# Substitutions in a minibinder against the RCK C-terminal domain-containing protein of Caldisericum exile

Target sequence: MGVRTANRITSANILDYIENSPEIDLLEYKIIHKDLTGKTLLELALRKRFGVSVIATRRGEDLIVSPSAQEKFLEGDVIFIIGRTENSFAFKEALEK

Starting binder sequence: SDLEELIKQLRKNPKAAEKLIEKILEVLKEDGLDEPLDEIFDKVLKDMPKSARKEWKEKIKNQ

A model of the two together, with the target as the first chain:
Amino acid sequence: MGVRTANRITSANILDYIENSPEIDLLEYKIIHKDLTGKTLLELALRKRFGVSVIATRRGEDLIVSPSAQEKFLEGDVIFIIGRTENSFAFKEALEK
Amino acid sequence: SDLEELIKQLRKNPKAAEKLIEKILEVLKEDGLDEPLDEIFDKVLKDMPKSARKEWKEKIKNQ
């Protein structure tokens, strides 16, 4: 009982820490471009190209936490990305053309 | 927002919340952010019993 309550409170604490840390960004990106769908190397390329890490993917009502390197991203997935603020900015600019 | 929906899903699933916390702490450790790792743990894990905090710290150090 205490572990489940602590985990719930700790999830809020970590998100609050990120929100109050100007050097860290947590962003969400919906996969809508065909060029991105079906790729399994996207997460690895994201880390090497942009220095950002995918921490979770929302697929409809399902949540995939800590997706594996082999996870394929589908159109409509919302990926949650964490990284240093300067890296997330470069990532957002690259996706917006 | 999708972040608000993520929080709602985490509230329903303590195991998913635990896994997400572990992943985020792992990434913060790997990125070597300005704040010392122990201070990050103290802020994030402040509401856990000491034994649970020690268990989490050992898990992250070994992964």

All structures and changes in binding described here are computed, and none has been checked by experiment.

## Helix 1 and the target strands

The variant D2E/L6M is predicted to be neutral, so the starting design is retained. Binder E2 keeps the salt bridge to target R58 and trades a close approach of like charges with target E28 for a backbone hydrogen bond. Binder M6 rests on target L63 and F80, as leucine does.

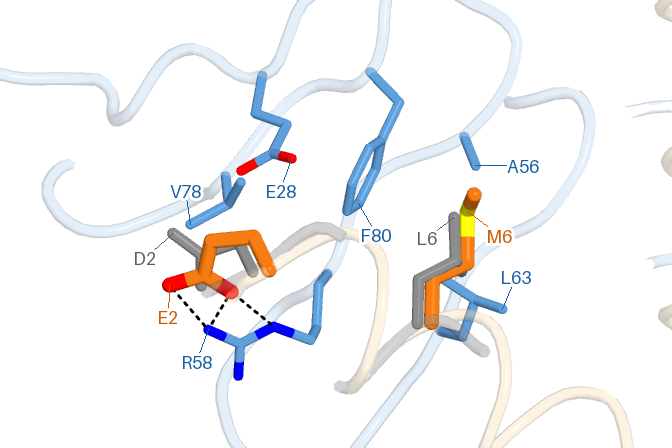
D2E/L6M is shown with old side chains in gray, new ones in orange, and target residues, including E28, R58, L63 and F80, in blue. Each close-up shows one of several predicted models, with close polar atoms joined by dashes; a bond that most other predictions lack is treated as absent in the text.

Predicted affinity is lower for L6N/E18D. Binder N6 hydrogen-bonds to target R58 but leaves L63, and binder D2 loses its hold on target R58, V78 and F80. Binder position 18 only grazes the target with either residue, so a polar amide on a hydrophobic patch is the likelier cause.

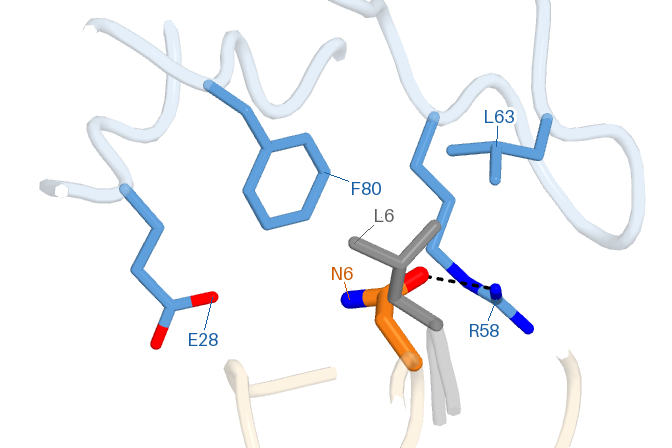
L6N is shown beside target E28, R58, L63 and F80.

E5D/Q9R leaves predicted affinity essentially unchanged. Binder D5 forms a salt bridge with target R58, and binder R9 forms one with target E61. However, R9 gives up the glutamine's contact with target L63 and brings positive charge near R58, which may cancel these gains.

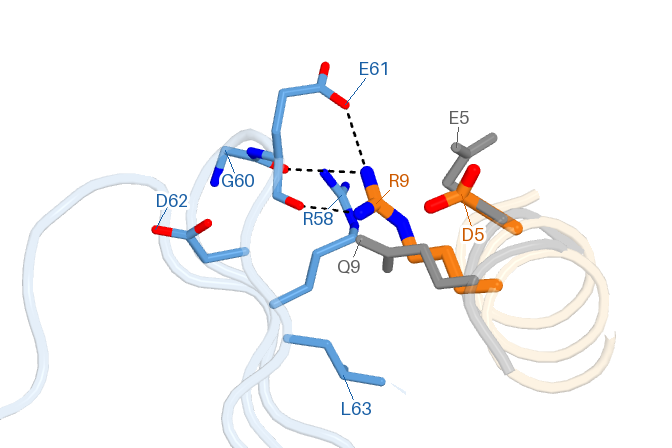
E5D/Q9R is shown with target R58, E61 and L63.

D2N/E18D is also predicted to be neutral. Binder N2 replaces the salt bridge with hydrogen bonds to target E28 and R58, while binder D18 hydrogen-bonds to target N7. Removing the charge at position 2 plausibly sacrifices attraction to R58 while relieving repulsion from E28.

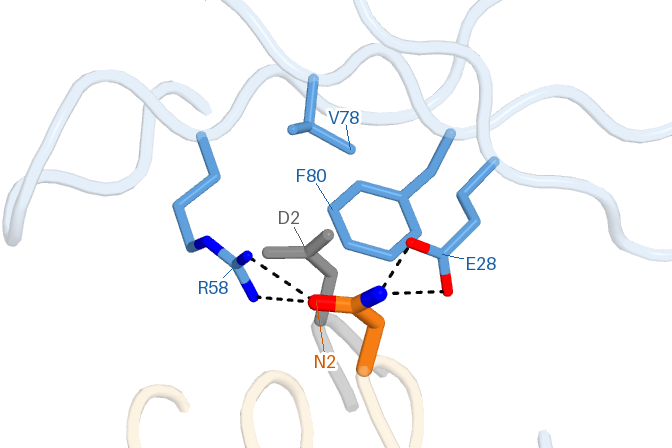
D2N is shown among target E28, R58, V78 and F80.

## The C-terminal half and the patch around target F80

K43Q/W56Y makes no appreciable difference to predicted affinity. Binder Q43 settles against target Y17, which the lysine only brushes, and binder position 56 stays peripheral. The binder shifts on the target, gaining some hydrophobic contacts and losing others.

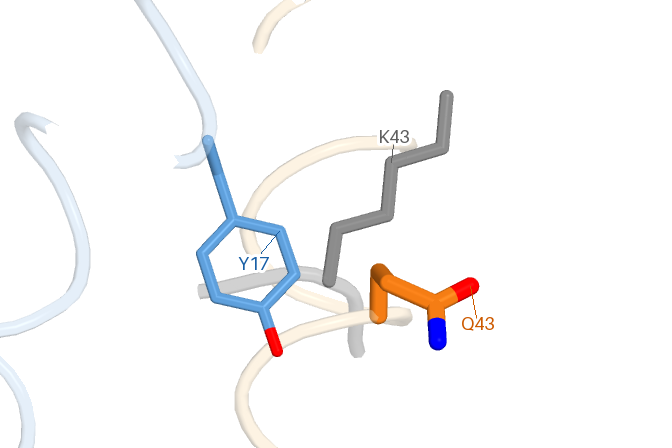
K43Q is shown near target Y17, with the old binder superposed on the new pose.

L6F/D47S is computed to be unfavorable. Binder F6 adds target A56 to the leucine's contacts, but binder D2 separates from target F80, possibly through crowding. Binder S47 lacks the aspartate's hydrogen bond to target N13, and binder V44 loses contacts with target N13 and I14. Either substitution could be responsible.

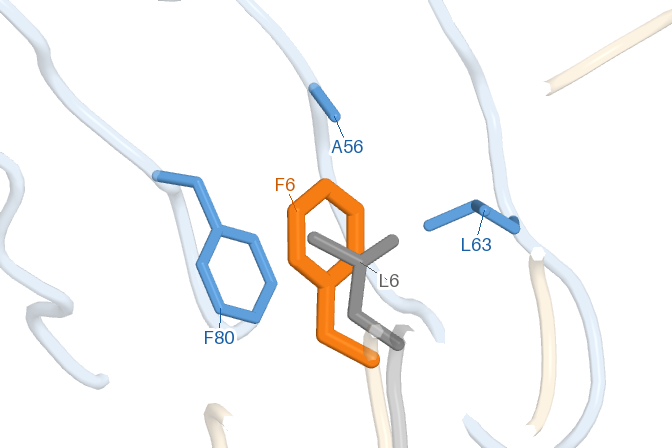
L6F is shown against target A56, L63 and F80.

Predicted affinity is higher for L3I/L6M, which becomes the best design so far. Binder I3 keeps the backbone hydrogen bond to target E28 and now lies against target L26 and E28. Binder M6 reaches target L15 in addition to L63 and F80. Because L6M is neutral alongside D2E, the branched isoleucine's fit against the strand may matter more, although neither substitution is tested alone.

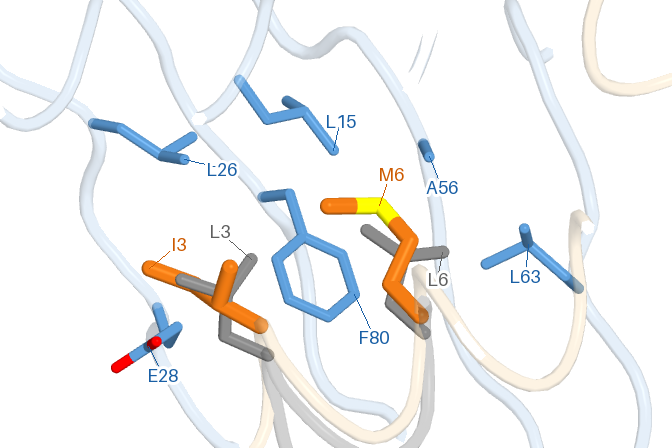
L3I/L6M is shown with target L15, L26, E28, L63 and F80.

## The surface around target I55, L63 and V65

On the L3I/L6M background, L20F/D47V is predicted to be deleterious. Binder F20 retains target L15 and I55 but loses V65, suggesting that a flat ring fits less well than leucine. Binder V47 contacts target A6 instead of I9, and its side chain cannot hydrogen-bond to target N13.

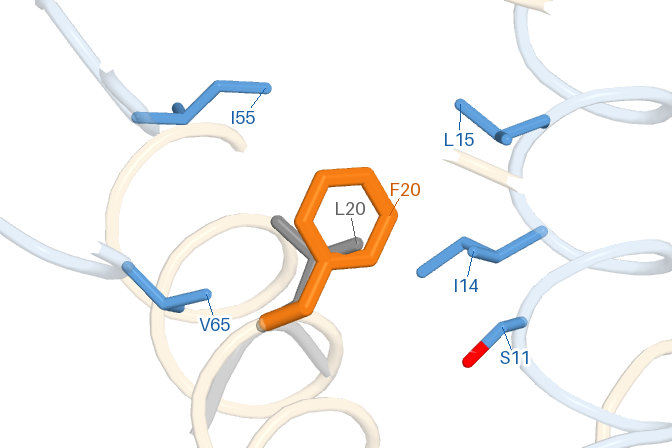
L20F is shown near target L15, I55 and V65.

L20I/L25E also lowers predicted affinity. Binder I20 keeps target I55 and V65 but loses L15, as does binder M6. Binder E25 has no stable partner on the target, whereas the leucine lightly touches target I14. Thinner hydrophobic coverage of the target helix is a plausible cause.

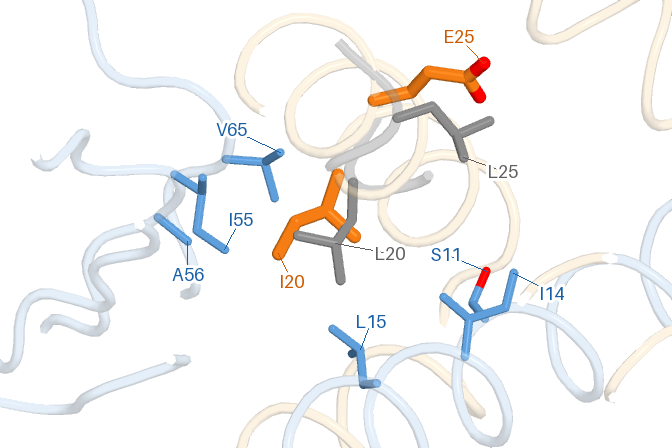
L20I/L25E is shown with target I14, L15, I55 and V65.

L10F/L25E is computed to be unfavorable. Binder F10 extends from target L63 to L15 and V65, and binder E25 meets target R4. Meanwhile, binder M6 and Q9 lose target L15 and L63, respectively. The ring may displace its neighbors, but L25E, shared with the preceding variant, may also carry a cost.

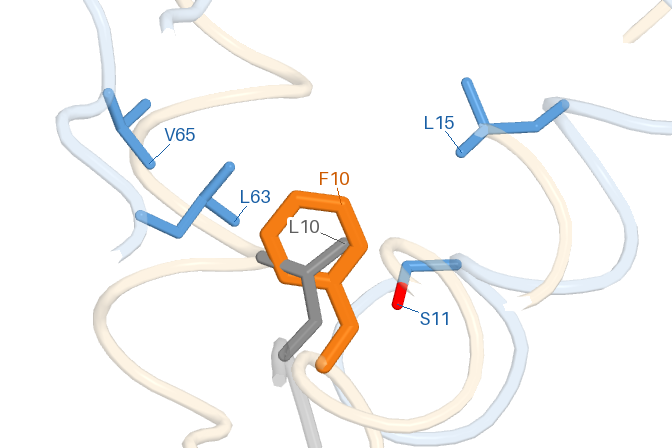
L10F is shown beside target S11, L15, L63 and V65.

## The acidic target loops and the helix around I14

Predicted affinity is lower for Q9R/D34E. Binder R9 again pairs with target E61, leaves L63 and sits near the like charge of R58. Binder E34 loses the aspartate's contact with target E23, itself a meeting of like charges. These mixed changes do not clearly explain the result.

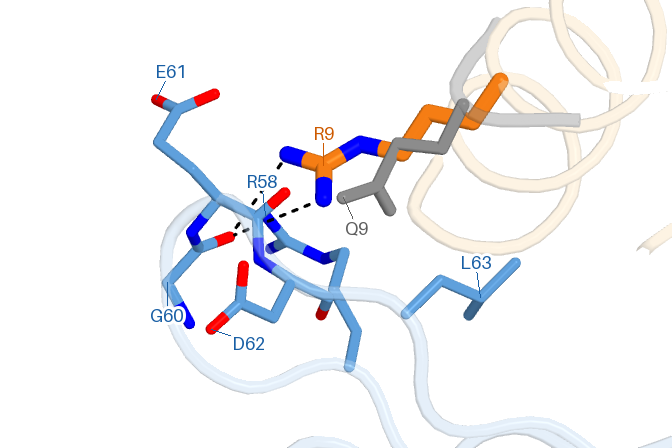
Q9R is shown with target R58, G60, E61 and L63.

I21M/P36L is predicted to be beneficial and is carried forward with L3I/L6M. Binder M21 contacts the hydrophobic target I14, whereas isoleucine lies against the polar N7, T10 and S11. Binder L36 reaches target Y17 and I24 from a position where proline makes no lasting contact. Both changes match nonpolar surfaces, so either or both may contribute.

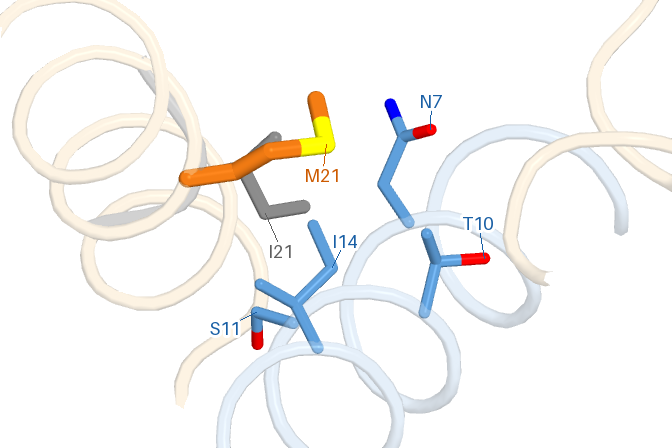
I21M is shown beside target N7, T10, S11 and I14.

Relative to this new best design so far, L33G/E39Q has lower predicted affinity. Glycine removes the binder loop side chain that covers target E23, I24 and R84, and it may also loosen the loop. Binder Q39 loses the glutamate's hydrogen bond and packing with target Y17. The two effects cannot be separated.

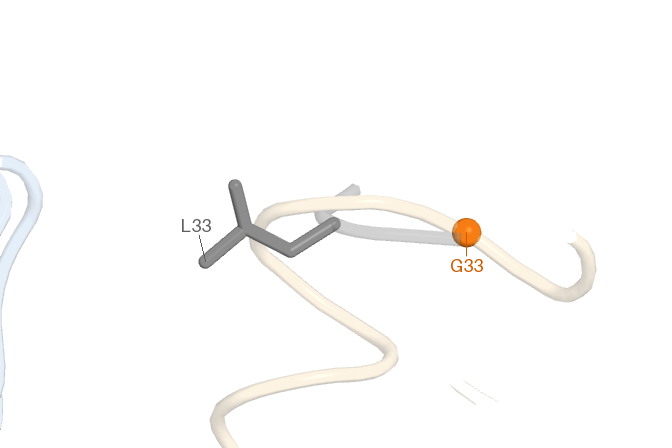
L33G is shown with the old binder superposed on the new pose and no target residue near enough to draw.

## Helix 1 between target R58 and R8

E5Y/R11I is predicted to be neutral and is not retained. Binder Y5 exchanges the salt bridge with target R58 for hydrogen bonds to the backbone of target E61 and D62, while binder Q9 loses its own bond to E61. Binder I11 removes a positive charge near target R8 and keeps the backbone hydrogen bond to it. Gains and losses appear to balance.

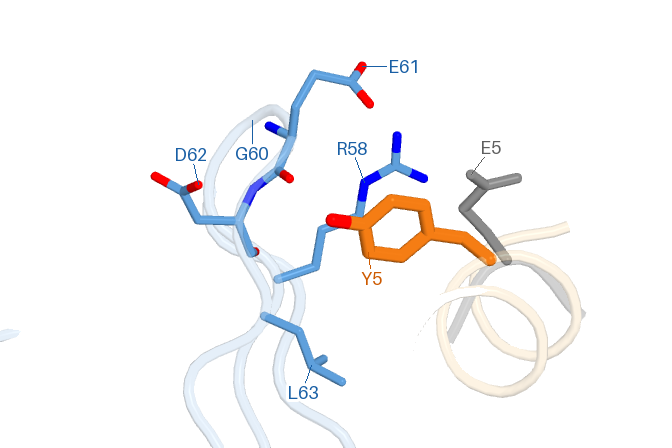
E5Y is shown with target R58, E61, D62 and L63.

Predicted affinity is much lower for M6Y/L10Y. Binder Y6 contacts target L63 and F80, as methionine does, but binder Y10 leaves L63 and hydrogen-bonds to the backbone of target N7 and R8. Binder I3, K19 and L33 also lose contacts. The patch probably cannot accommodate both bulky, hydroxyl-bearing rings.

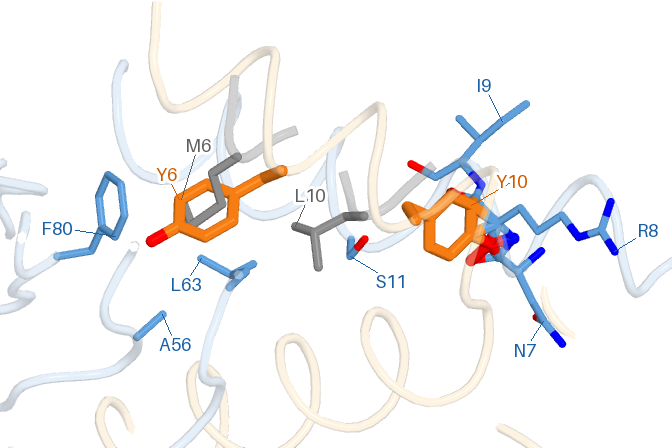
M6Y/L10Y is shown with target N7, R8, L63 and F80.

D2E/Q9E is computed to be favorable and joins the best design so far. The longer binder E2 forms a salt bridge with target R58, which D2 lacks in this background, and no longer holds its charge close to target E28. Binder E9 gives up the hydrogen bond to the backbone of target E61 but keeps L63 and also pairs with R58. Flanking this arginine with carboxylates is a likely explanation. The earlier neutral result for D2E/L6M suggests that D2E may not suffice alone.

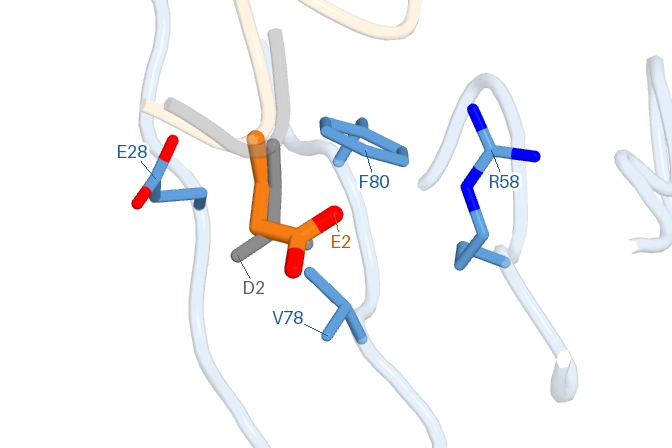
D2E is shown among target E28, R58, V78 and F80.

R11Y/M48N is predicted to be strongly deleterious. Binder R11 now forms a salt bridge with target D16 and a hydrogen bond with N13, and tyrosine loses both, keeping only target A12. Binder N48 loses the methionine's contact with target N7. The earlier tolerance of E5Y/R11I may reflect a background in which R11 lies near target R8 and lacks these polar partners, although M48N could also account for the drop.

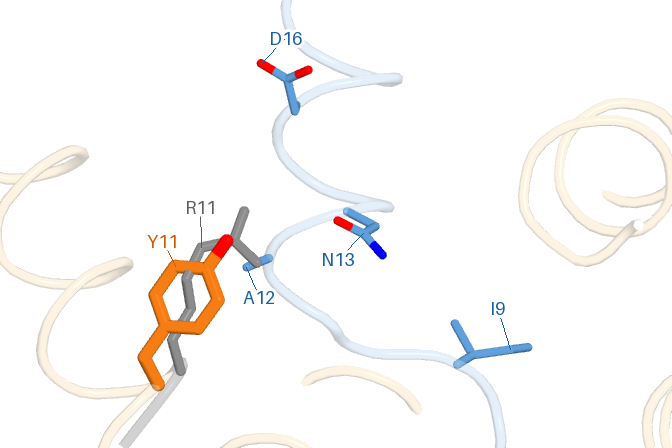
R11Y is shown beside target I9, A12, N13 and D16.

## The whole interface

The best design overall carries D2E/L3I/L6M/Q9E/I21M/P36L. Its predicted affinity is much higher than that of the starting design, and its interface is modelled with confidence.

Final binder sequence: SEIEEMIKELRKNPKAAEKLMEKILEVLKEDGLDELLDEIFDKVLKDMPKSARKEWKEKIKNQ

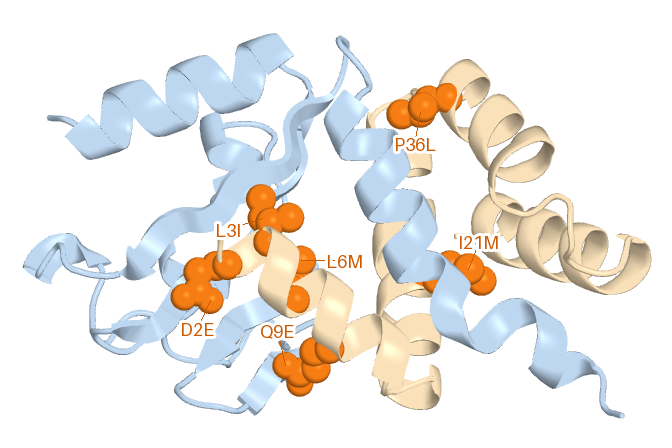
The final complex is shown with the target in pale blue, the binder in pale orange, and side chains that differ from the start as orange spheres.

The predictions favor a binder that covers the target's hydrophobic strands and adjacent helix with nonaromatic, nonpolar side chains. Binder I3, M6 and L10 cover target L26, F80 and L63, and binder L20 covers target I55 and V65. Binder M21 and I24 meet target I14, while binder L33 and L36 rest on target I24. Binder L36, I40 and V44 surround target Y17.

Around this core, the predictions favor complementary charges: glutamates at binder positions 2 and 9 for target R58, and arginine at binder position 11 where it reaches target D16. Binder E39 hydrogen-bonds to target Y17, and binder E30 and D31, which are never varied, pair with target R47.

The predictions disfavor variants with aromatic rings at binder positions 6, 10 or 20, asparagine at 6, isoleucine at 20, glutamate at 25 or glycine at 33, as well as those replacing binder D47 or M48. Arginine at binder position 9, beside target R58, brings no predicted gain. Because every variant contains paired substitutions, these preferences at single positions remain inferences.